The target was a nodulation protein from Hyphomicrobiales.

Target sequence: MDRGILAAIRLLPNHKKSIQELILRNGDFRTLCTDLVEAEAALERWENSKSPNKEAHCAEYRLIIIGLEAEIRQTFHDK

Starting Fv, with heavy (HC) and light (LC) chains each numbered sequentially: VH: QITLKESGPTLVKPTQTLTLTCTVSGFSVAYYAVHWIRQPPGKALEWLGVISPIGSADYNAAFMSRLTITKDNSKNQVVLTMNNMDPVDTATYYCARTRTARLFLDYWGQGTLVTVSS VL: DIQMTQSPSSLSASVGDRVTITCKASQDISNNLAWYQQKPGKAPKLLIYDASRRFTGVPDRFSGSGYGTDFTFTISSLQPEDIATYFCQQTLEYPFTFGQGTKLEIK

The predicted pose of the binder on its target:
Amino acid sequence: MDRGILAAIRLLPNHKKSIQELILRNGDFRTLCTDLVEAEAALERWENSKSPNKEAHCAEYRLIIIGLEAEIRQTFHDK
Amino acid sequence: QITLKESGPTLVKPTQTLTLTCTVSGFSVAYYAVHWIRQPPGKALEWLGVISPIGSADYNAAFMSRLTITKDNSKNQVVLTMNNMDPVDTATYYCARTRTARLFLDYWGQGTLVTVSS
Amino acid sequence: DIQMTQSPSSLSASVGDRVTITCKASQDISNNLAWYQQKPGKAPKLLIYDASRRFTGVPDRFSGSGYGTDFTFTISSLQPEDIATYFCQQTLEYPFTFGQGTKLEIK
Repeated sequence: MDRGILAAIRLLPNHKKSIQELILRNGDFRTLCTDLVEAEAALERWENSKSPNKEAHCAEYRLIIIGLEAEIRQTFHDK
Repeated sequence: QITLKESGPTLVKPTQTLTLTCTVSGFSVAYYAVHWIRQPPGKALEWLGVISPIGSADYNAAFMSRLTITKDNSKNQVVLTMNNMDPVDTATYYCARTRTARLFLDYWGQGTLVTVSS
Repeated sequence: DIQMTQSPSSLSASVGDRVTITCKASQDISNNLAWYQQKPGKAPKLLIYDASRRFTGVPDRFSGSGYGTDFTFTISSLQPEDIATYFCQQTLEYPFTFGQGTKLEIK
């Protein structure tokens, strides 16, 4: 299963069929879901980093993830 | 409904400081970057700068000595301040947002024309 | 700074025509290109990002292609409501830079 689909289902667990349908017909929604997966992966990499900039990057990615989650919910709501 | 709206003076005298406010609805400036772009009459769009969700600003080098962009998350407002205005700065000023983690401008305000003359 | 050169600067076409506008970047920007529509007196609207991805709600007649430095925007069958200025933007890095625009008119 596409990682973007899984991320969207995690966010909207009672809407699996609707998410799968929306991703097929709305490439922009699919891009949002893929962006969320990439942001979560980036956060995990920074959380595991020993860089002195770790905390600033983690804070930035947490804000990015919140924004992407809001955008995915909004786009799903407007379908 | 996502909206952005520019407000401020429409007439400014040379040497004065321009202050424009972008008020947004349907999203939070705490999570989305907001940009200022201007368009001189009959000319191409010019990017002025951005304020990020974390609150850091980045400016076009051509304008950075005269620009300040700030925001107030609780008011959902972004403020452009541009010092030492000159007639060549006459333009329509837009605020616009980028989608989170992206660099394309998915929603724009309607713009406000600022005329700089004596 | 990355310069964006757009052509033509203006274009007249008939309803139903296929319209093509091009944009050239001064350096490789991969697929980091967006297309906007701006009707007179109105805010720009995003049509295409990532060179070829239609933004939500954008009609299928609008499409984009290209990679690297050469990009094409196409309206497959021109409609009366498509009268506007169209411009590209590189989305790779700051400062954002824009094409000069193409004013599209109906014959």

All structures and binding outcomes here were computed predictions, not measurements.

Trial 1 combined HC A101L and LC F96L. HC Ala101 only grazed target Ile64, and LC Phe96 had no lasting contact. The variant was predicted to stick far better than the start and became the reference, the design to build on and beat. HC Leu101 lay against target Asp35, Ala39, Tyr61 and Ile64, while LC Leu96 stayed uninvolved. Extra buried surface was a plausible reason, though the swaps were not separated.

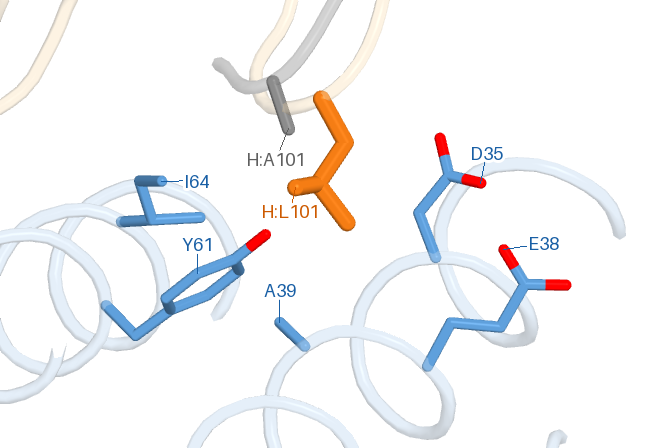
HC A101L (old side chain gray, new orange) with target Asp35, Ala39, Tyr61 and Ile64 (blue). Each close-up shows one of several predicted models, with close polar atoms joined by dashes; the description keeps to bonds found in a majority of the models.

Trial 2 paired HC S52R with LC R53I. HC Ser52 had no stable partner, while LC Arg53 hydrogen-bonded to target Thr31 and the Gly27 backbone. Predicted binding went up, and both swaps entered the reference. LC Ile53 still rested on Gly27 without those bonds, and HC Arg52 skimmed target Glu60. Moving positive charge toward that acid and away from target Arg30 may have helped.

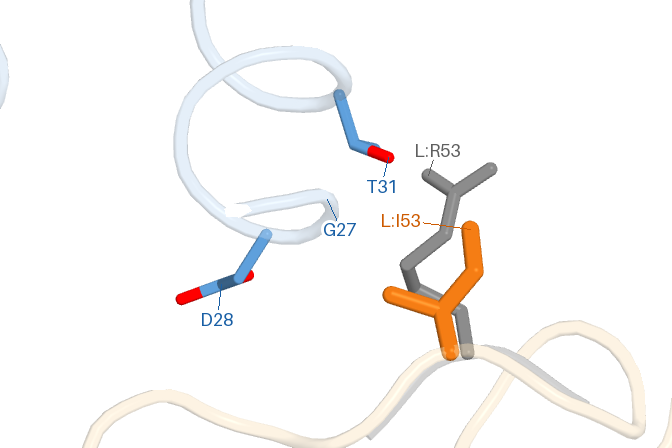
LC R53I with target Gly27, Asp28 and Thr31.

Trial 3 made HC R102Y and LC F55H. HC Arg102 formed a salt bridge with target Asp35, and LC Phe55 leaned on target Asp28. The modelled variant engaged far less strongly than the reference. Both replacements merely brushed those partners. Neutral tyrosine could not keep the bridge, a likely cost, though either swap could have contributed.

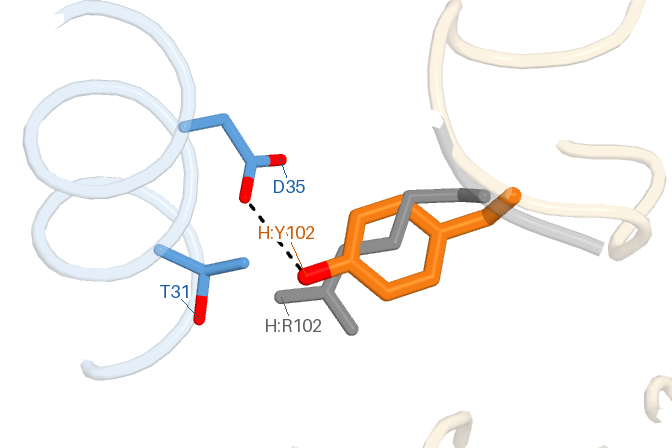
HC R102Y with target Thr31 and Asp35.

Trial 4 was HC Y31W, at a CDR-H1 tyrosine lying against target Leu63 and Ile66. Predicted engagement remained about steady, so the reference stood. Tryptophan covered target Ile66, Gly67 and Ala70 but left Leu63, apparently an even trade.

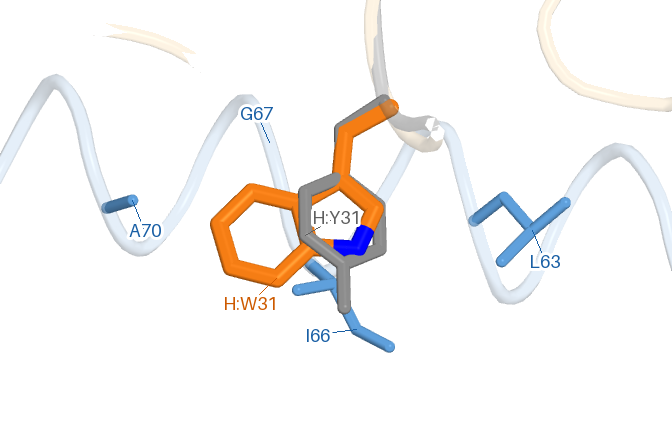
HC Y31W with target Leu63, Ile66, Gly67 and Ala70.

Trial 5 joined HC Y32N and HC R52K. HC Tyr32 hydrogen-bonded to target Glu71 and the Gly67 backbone, and HC Arg52 skimmed target Glu60. With these swaps, the computed complex was hardly different in strength, and neither was kept. Neither new residue held a contact, so the contacts did not explain this tolerance.

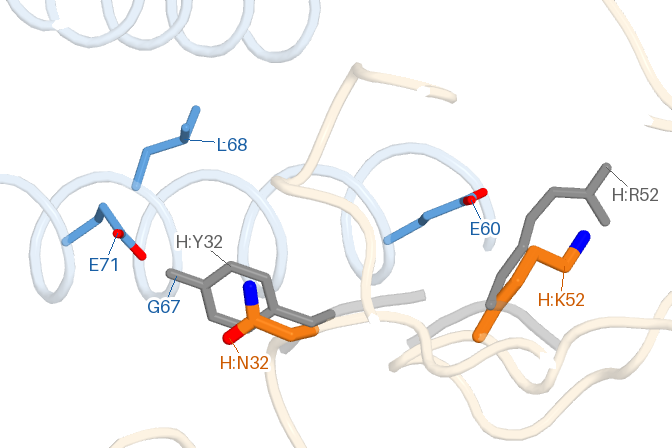
HC Y32N and HC R52K with target Glu60, Gly67, Leu68 and Glu71.

Trial 6 put HC L101V and HC R102S into CDR-H3, where the leucine sat against target Tyr61 and Ile64 and the arginine bridged to target Asp35. The variant was expected to stick worse than the reference. Valine scarcely reached its partners, and serine held none. The missing bridge was again a suspect, possibly alongside thinner packing.

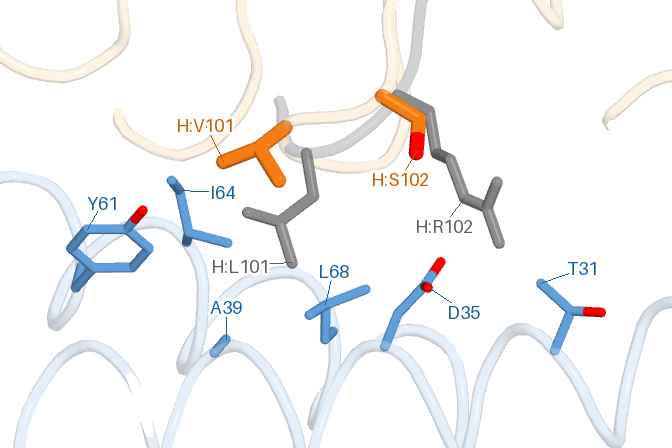
HC L101V and HC R102S with target Asp35, Ala39, Tyr61 and Ile64.

Trial 7 used HC R97K and HC R102N, replacing arginines bridged to target Glu71 and Asp35, respectively. Computed binding fell far below the reference. Both new residues made only glancing contact, although HC Arg99 gained a bridge to Glu71. Lysine kept the charge, so arginine's reach and shape may have mattered, but the blame could not be divided.

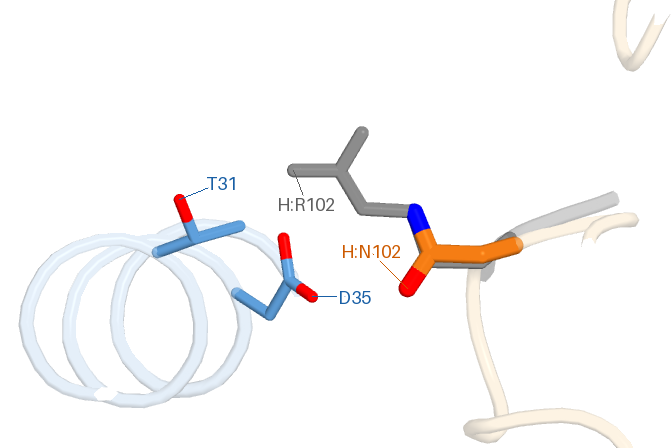
HC R102N with target Thr31 and Asp35.

Trial 8 was HC R52D, at the CDR-H2 arginine skimming target Glu60. In the model, this variant engaged far less strongly than the reference. Aspartate found no partner, HC Pro53 came off target Leu63, and HC Ile54 came off target Ala59 and Glu60. Repulsion from Glu60 probably displaced the loop.

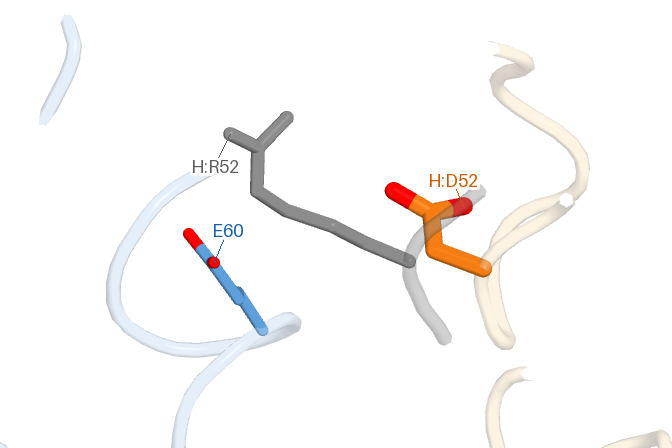
HC R52D with target Glu60.

Trial 9 combined HC Y31W with LC Y49R. HC Tyr31 touched target Leu63 and Ile66, while framework LC Tyr49 lay against target Asp28 and Thr31, hydrogen-bonding to the former. Predicted engagement faded relative to the reference. Tryptophan met target Ile66 and Ala70. Arginine bridged to Asp28 and bonded to Thr31, but the ring's packing vanished, as did a backbone hydrogen bond between LC Thr56 and Asp28. Since HC Y31W alone was neutral, LC Y49R was the likelier cause.

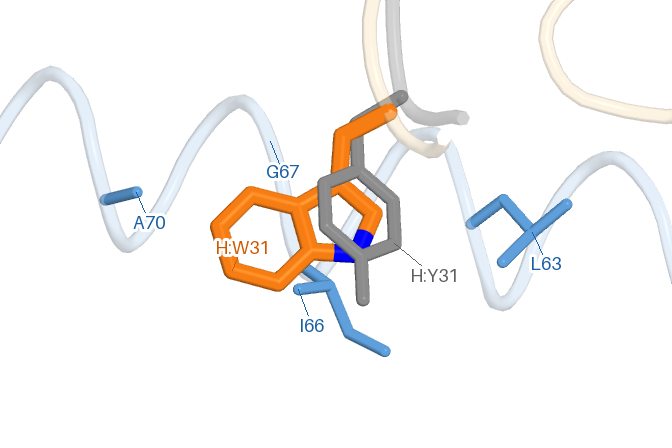
HC Y31W with target Leu63, Ile66, Gly67 and Ala70.

Trial 10 tried LC Y49H at that same tyrosine over target Asp28 and Thr31. The modelled complex was about as tight as the reference, which stayed. Histidine retained the Asp28 hydrogen bond and Thr31 packing, suggesting that a smaller polar ring sufficed.

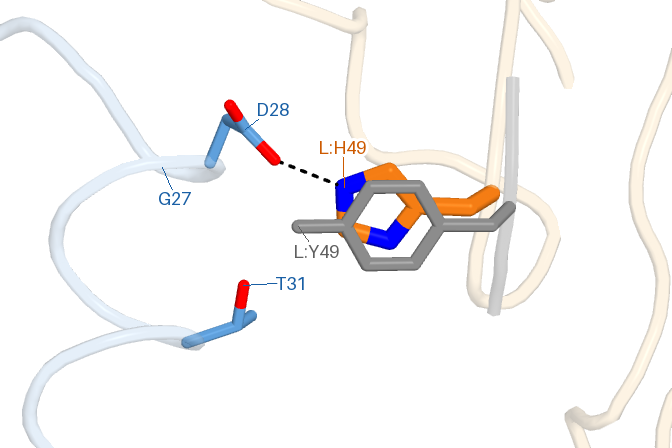
LC Y49H with target Gly27, Asp28 and Thr31.

Trial 11 was HC T100G, at a CDR-H3 threonine resting on target Ile64. The variant was predicted to stick better and became the reference. Glycine only grazed target Ile64 and Leu68, HC Tyr32 settled against target Glu71, and HC Leu101 left target Ala39. Less bulk or more backbone freedom may have eased the fit, though the contacts alone gave no clear reason.

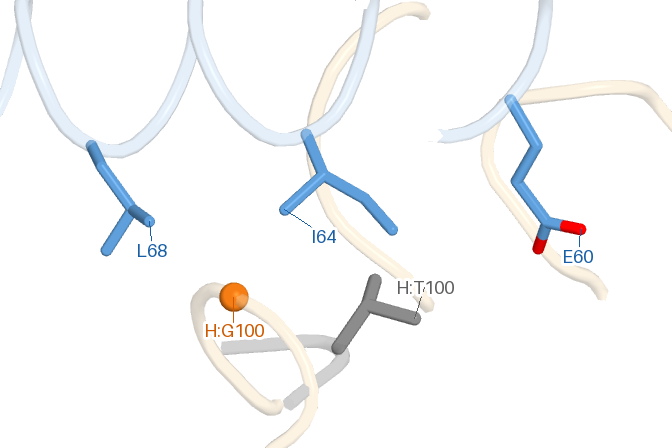
HC T100G with target Glu60, Ile64 and Leu68.

Trial 12 made HC Y31F, removing the hydroxyl from the ring on target Leu63 and Ile66. Computed binding stayed roughly put, and the swap was dropped. Phenylalanine kept the same partners, so the hydroxyl seemed dispensable.

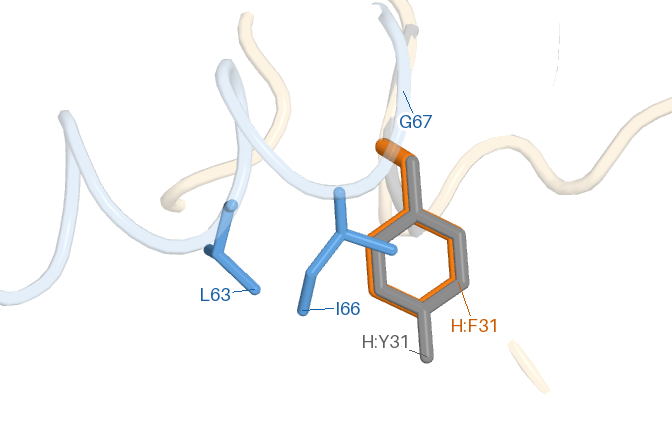
HC Y31F with target Leu63, Ile66 and Gly67.

Trial 13 paired HC R52H with LC R54H, at arginines lightly touching target Glu60 and Asp28, respectively. The modelled variant engaged about as strongly as the reference and was not kept. HC His52 had no lasting contact, LC His54 still brushed Asp28, and LC Phe55 lost its packing there. Both arginines appeared peripheral.

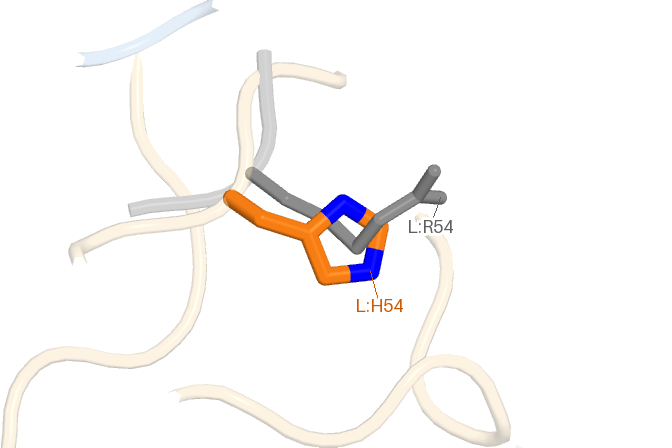
LC R54H, with no target residue near enough to draw.

Trial 14 combined HC I54E and HC R102H. HC Ile54 covered target Ala59, Glu60 and Leu63, and HC Arg102 bridged to target Asp35. Predicted engagement dropped below the reference. HC Glu54 pressed against the like-charged Glu60, while HC His102 hydrogen-bonded to Asp35 and HC Arg99 picked up a bridge there. Repulsion, lost nonpolar packing and the missing arginine could each have contributed.

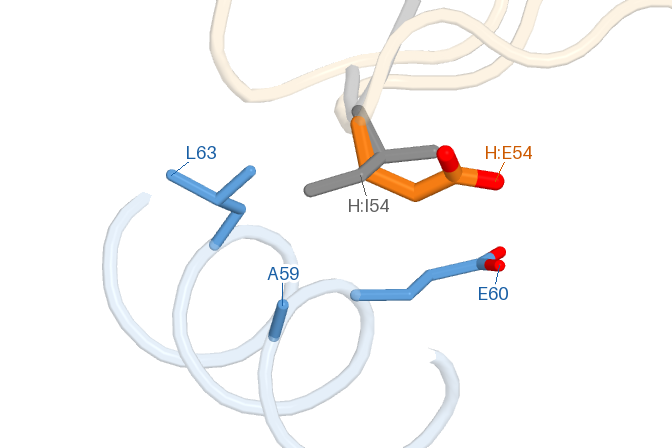
HC I54E with target Ala59, Glu60 and Leu63.

Trial 15 was HC L101N, at the leucine against target Tyr61 and Ile64. The computed complex was essentially no tighter or weaker, leaving the reference unchanged. Asparagine only skimmed those residues, suggesting that this packing mattered little, at least beside HC Gly100.

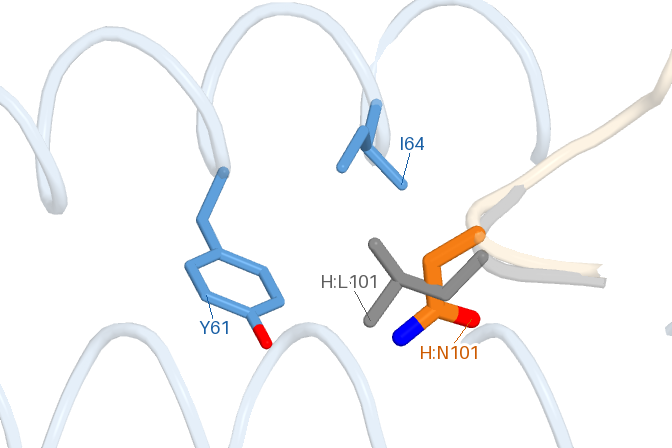
HC L101N with target Tyr61 and Ile64.

Trial 16 made HC A30E and HC L101A. HC Ala30 grazed target Leu63, and HC Leu101 lay on target Tyr61 and Ile64. The variant was expected to stick about as well as the reference, which remained. Glutamate still grazed Leu63 and alanine just reached Ile64, while HC Arg52, Pro53 and Ile54 gained contacts with target Glu60. Those may have compensated, or leucine's value may have depended on its neighbours.

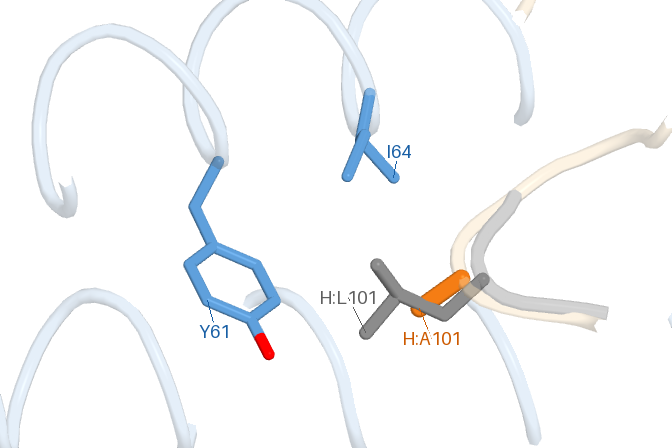
HC L101A with target Tyr61 and Ile64.

The best design came from trial 11 and was predicted to bind far better than the start. It carried HC S52R, T100G and A101L, plus LC R53I and F96L.

Final sequence: VH: QITLKESGPTLVKPTQTLTLTCTVSGFSVAYYAVHWIRQPPGKALEWLGVIRPIGSADYNAAFMSRLTITKDNSKNQVVLTMNNMDPVDTATYYCARTRGLRLFLDYWGQGTLVTVSS VL: DIQMTQSPSSLSASVGDRVTITCKASQDISNNLAWYQQKPGKAPKLLIYDASIRFTGVPDRFSGSGYGTDFTFTISSLQPEDIATYFCQQTLEYPLTFGQGTKLEIK

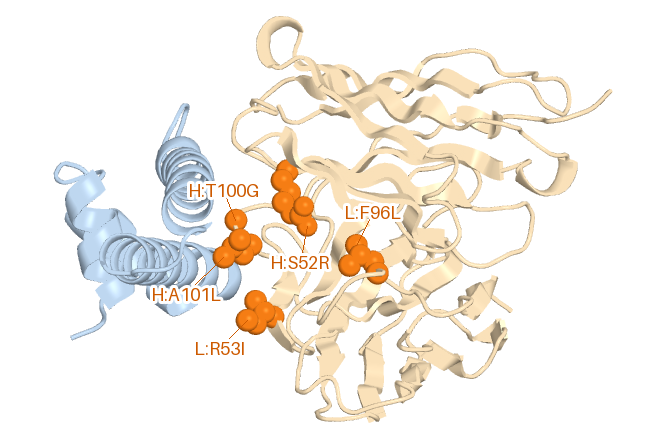
The final complex, with the target pale blue, the binder pale orange and side chains differing from the start as orange spheres.

Overall, the predictions favored CDR-H3 arginines facing the target's acids: HC Arg97 at Glu71, HC Arg99 at Asp28 and HC Arg102 at Asp35. Every variant lacking HC Arg102 fared worse, although each carried a second swap, and HC Arg99 was never varied. Around those bridges they favored nonpolar packing from HC Pro53 and Ile54, glycine over threonine at HC 100, and a hydrogen-bonding ring at LC 49. Every aromatic tried served at HC 31, while HC 101 accepted smaller residues once glycine preceded it. The clearest thing to avoid was an acid near target Glu60, at HC 52 and possibly HC 54. Arginine at LC 49 also looked unfavorable, despite its new salt bridge.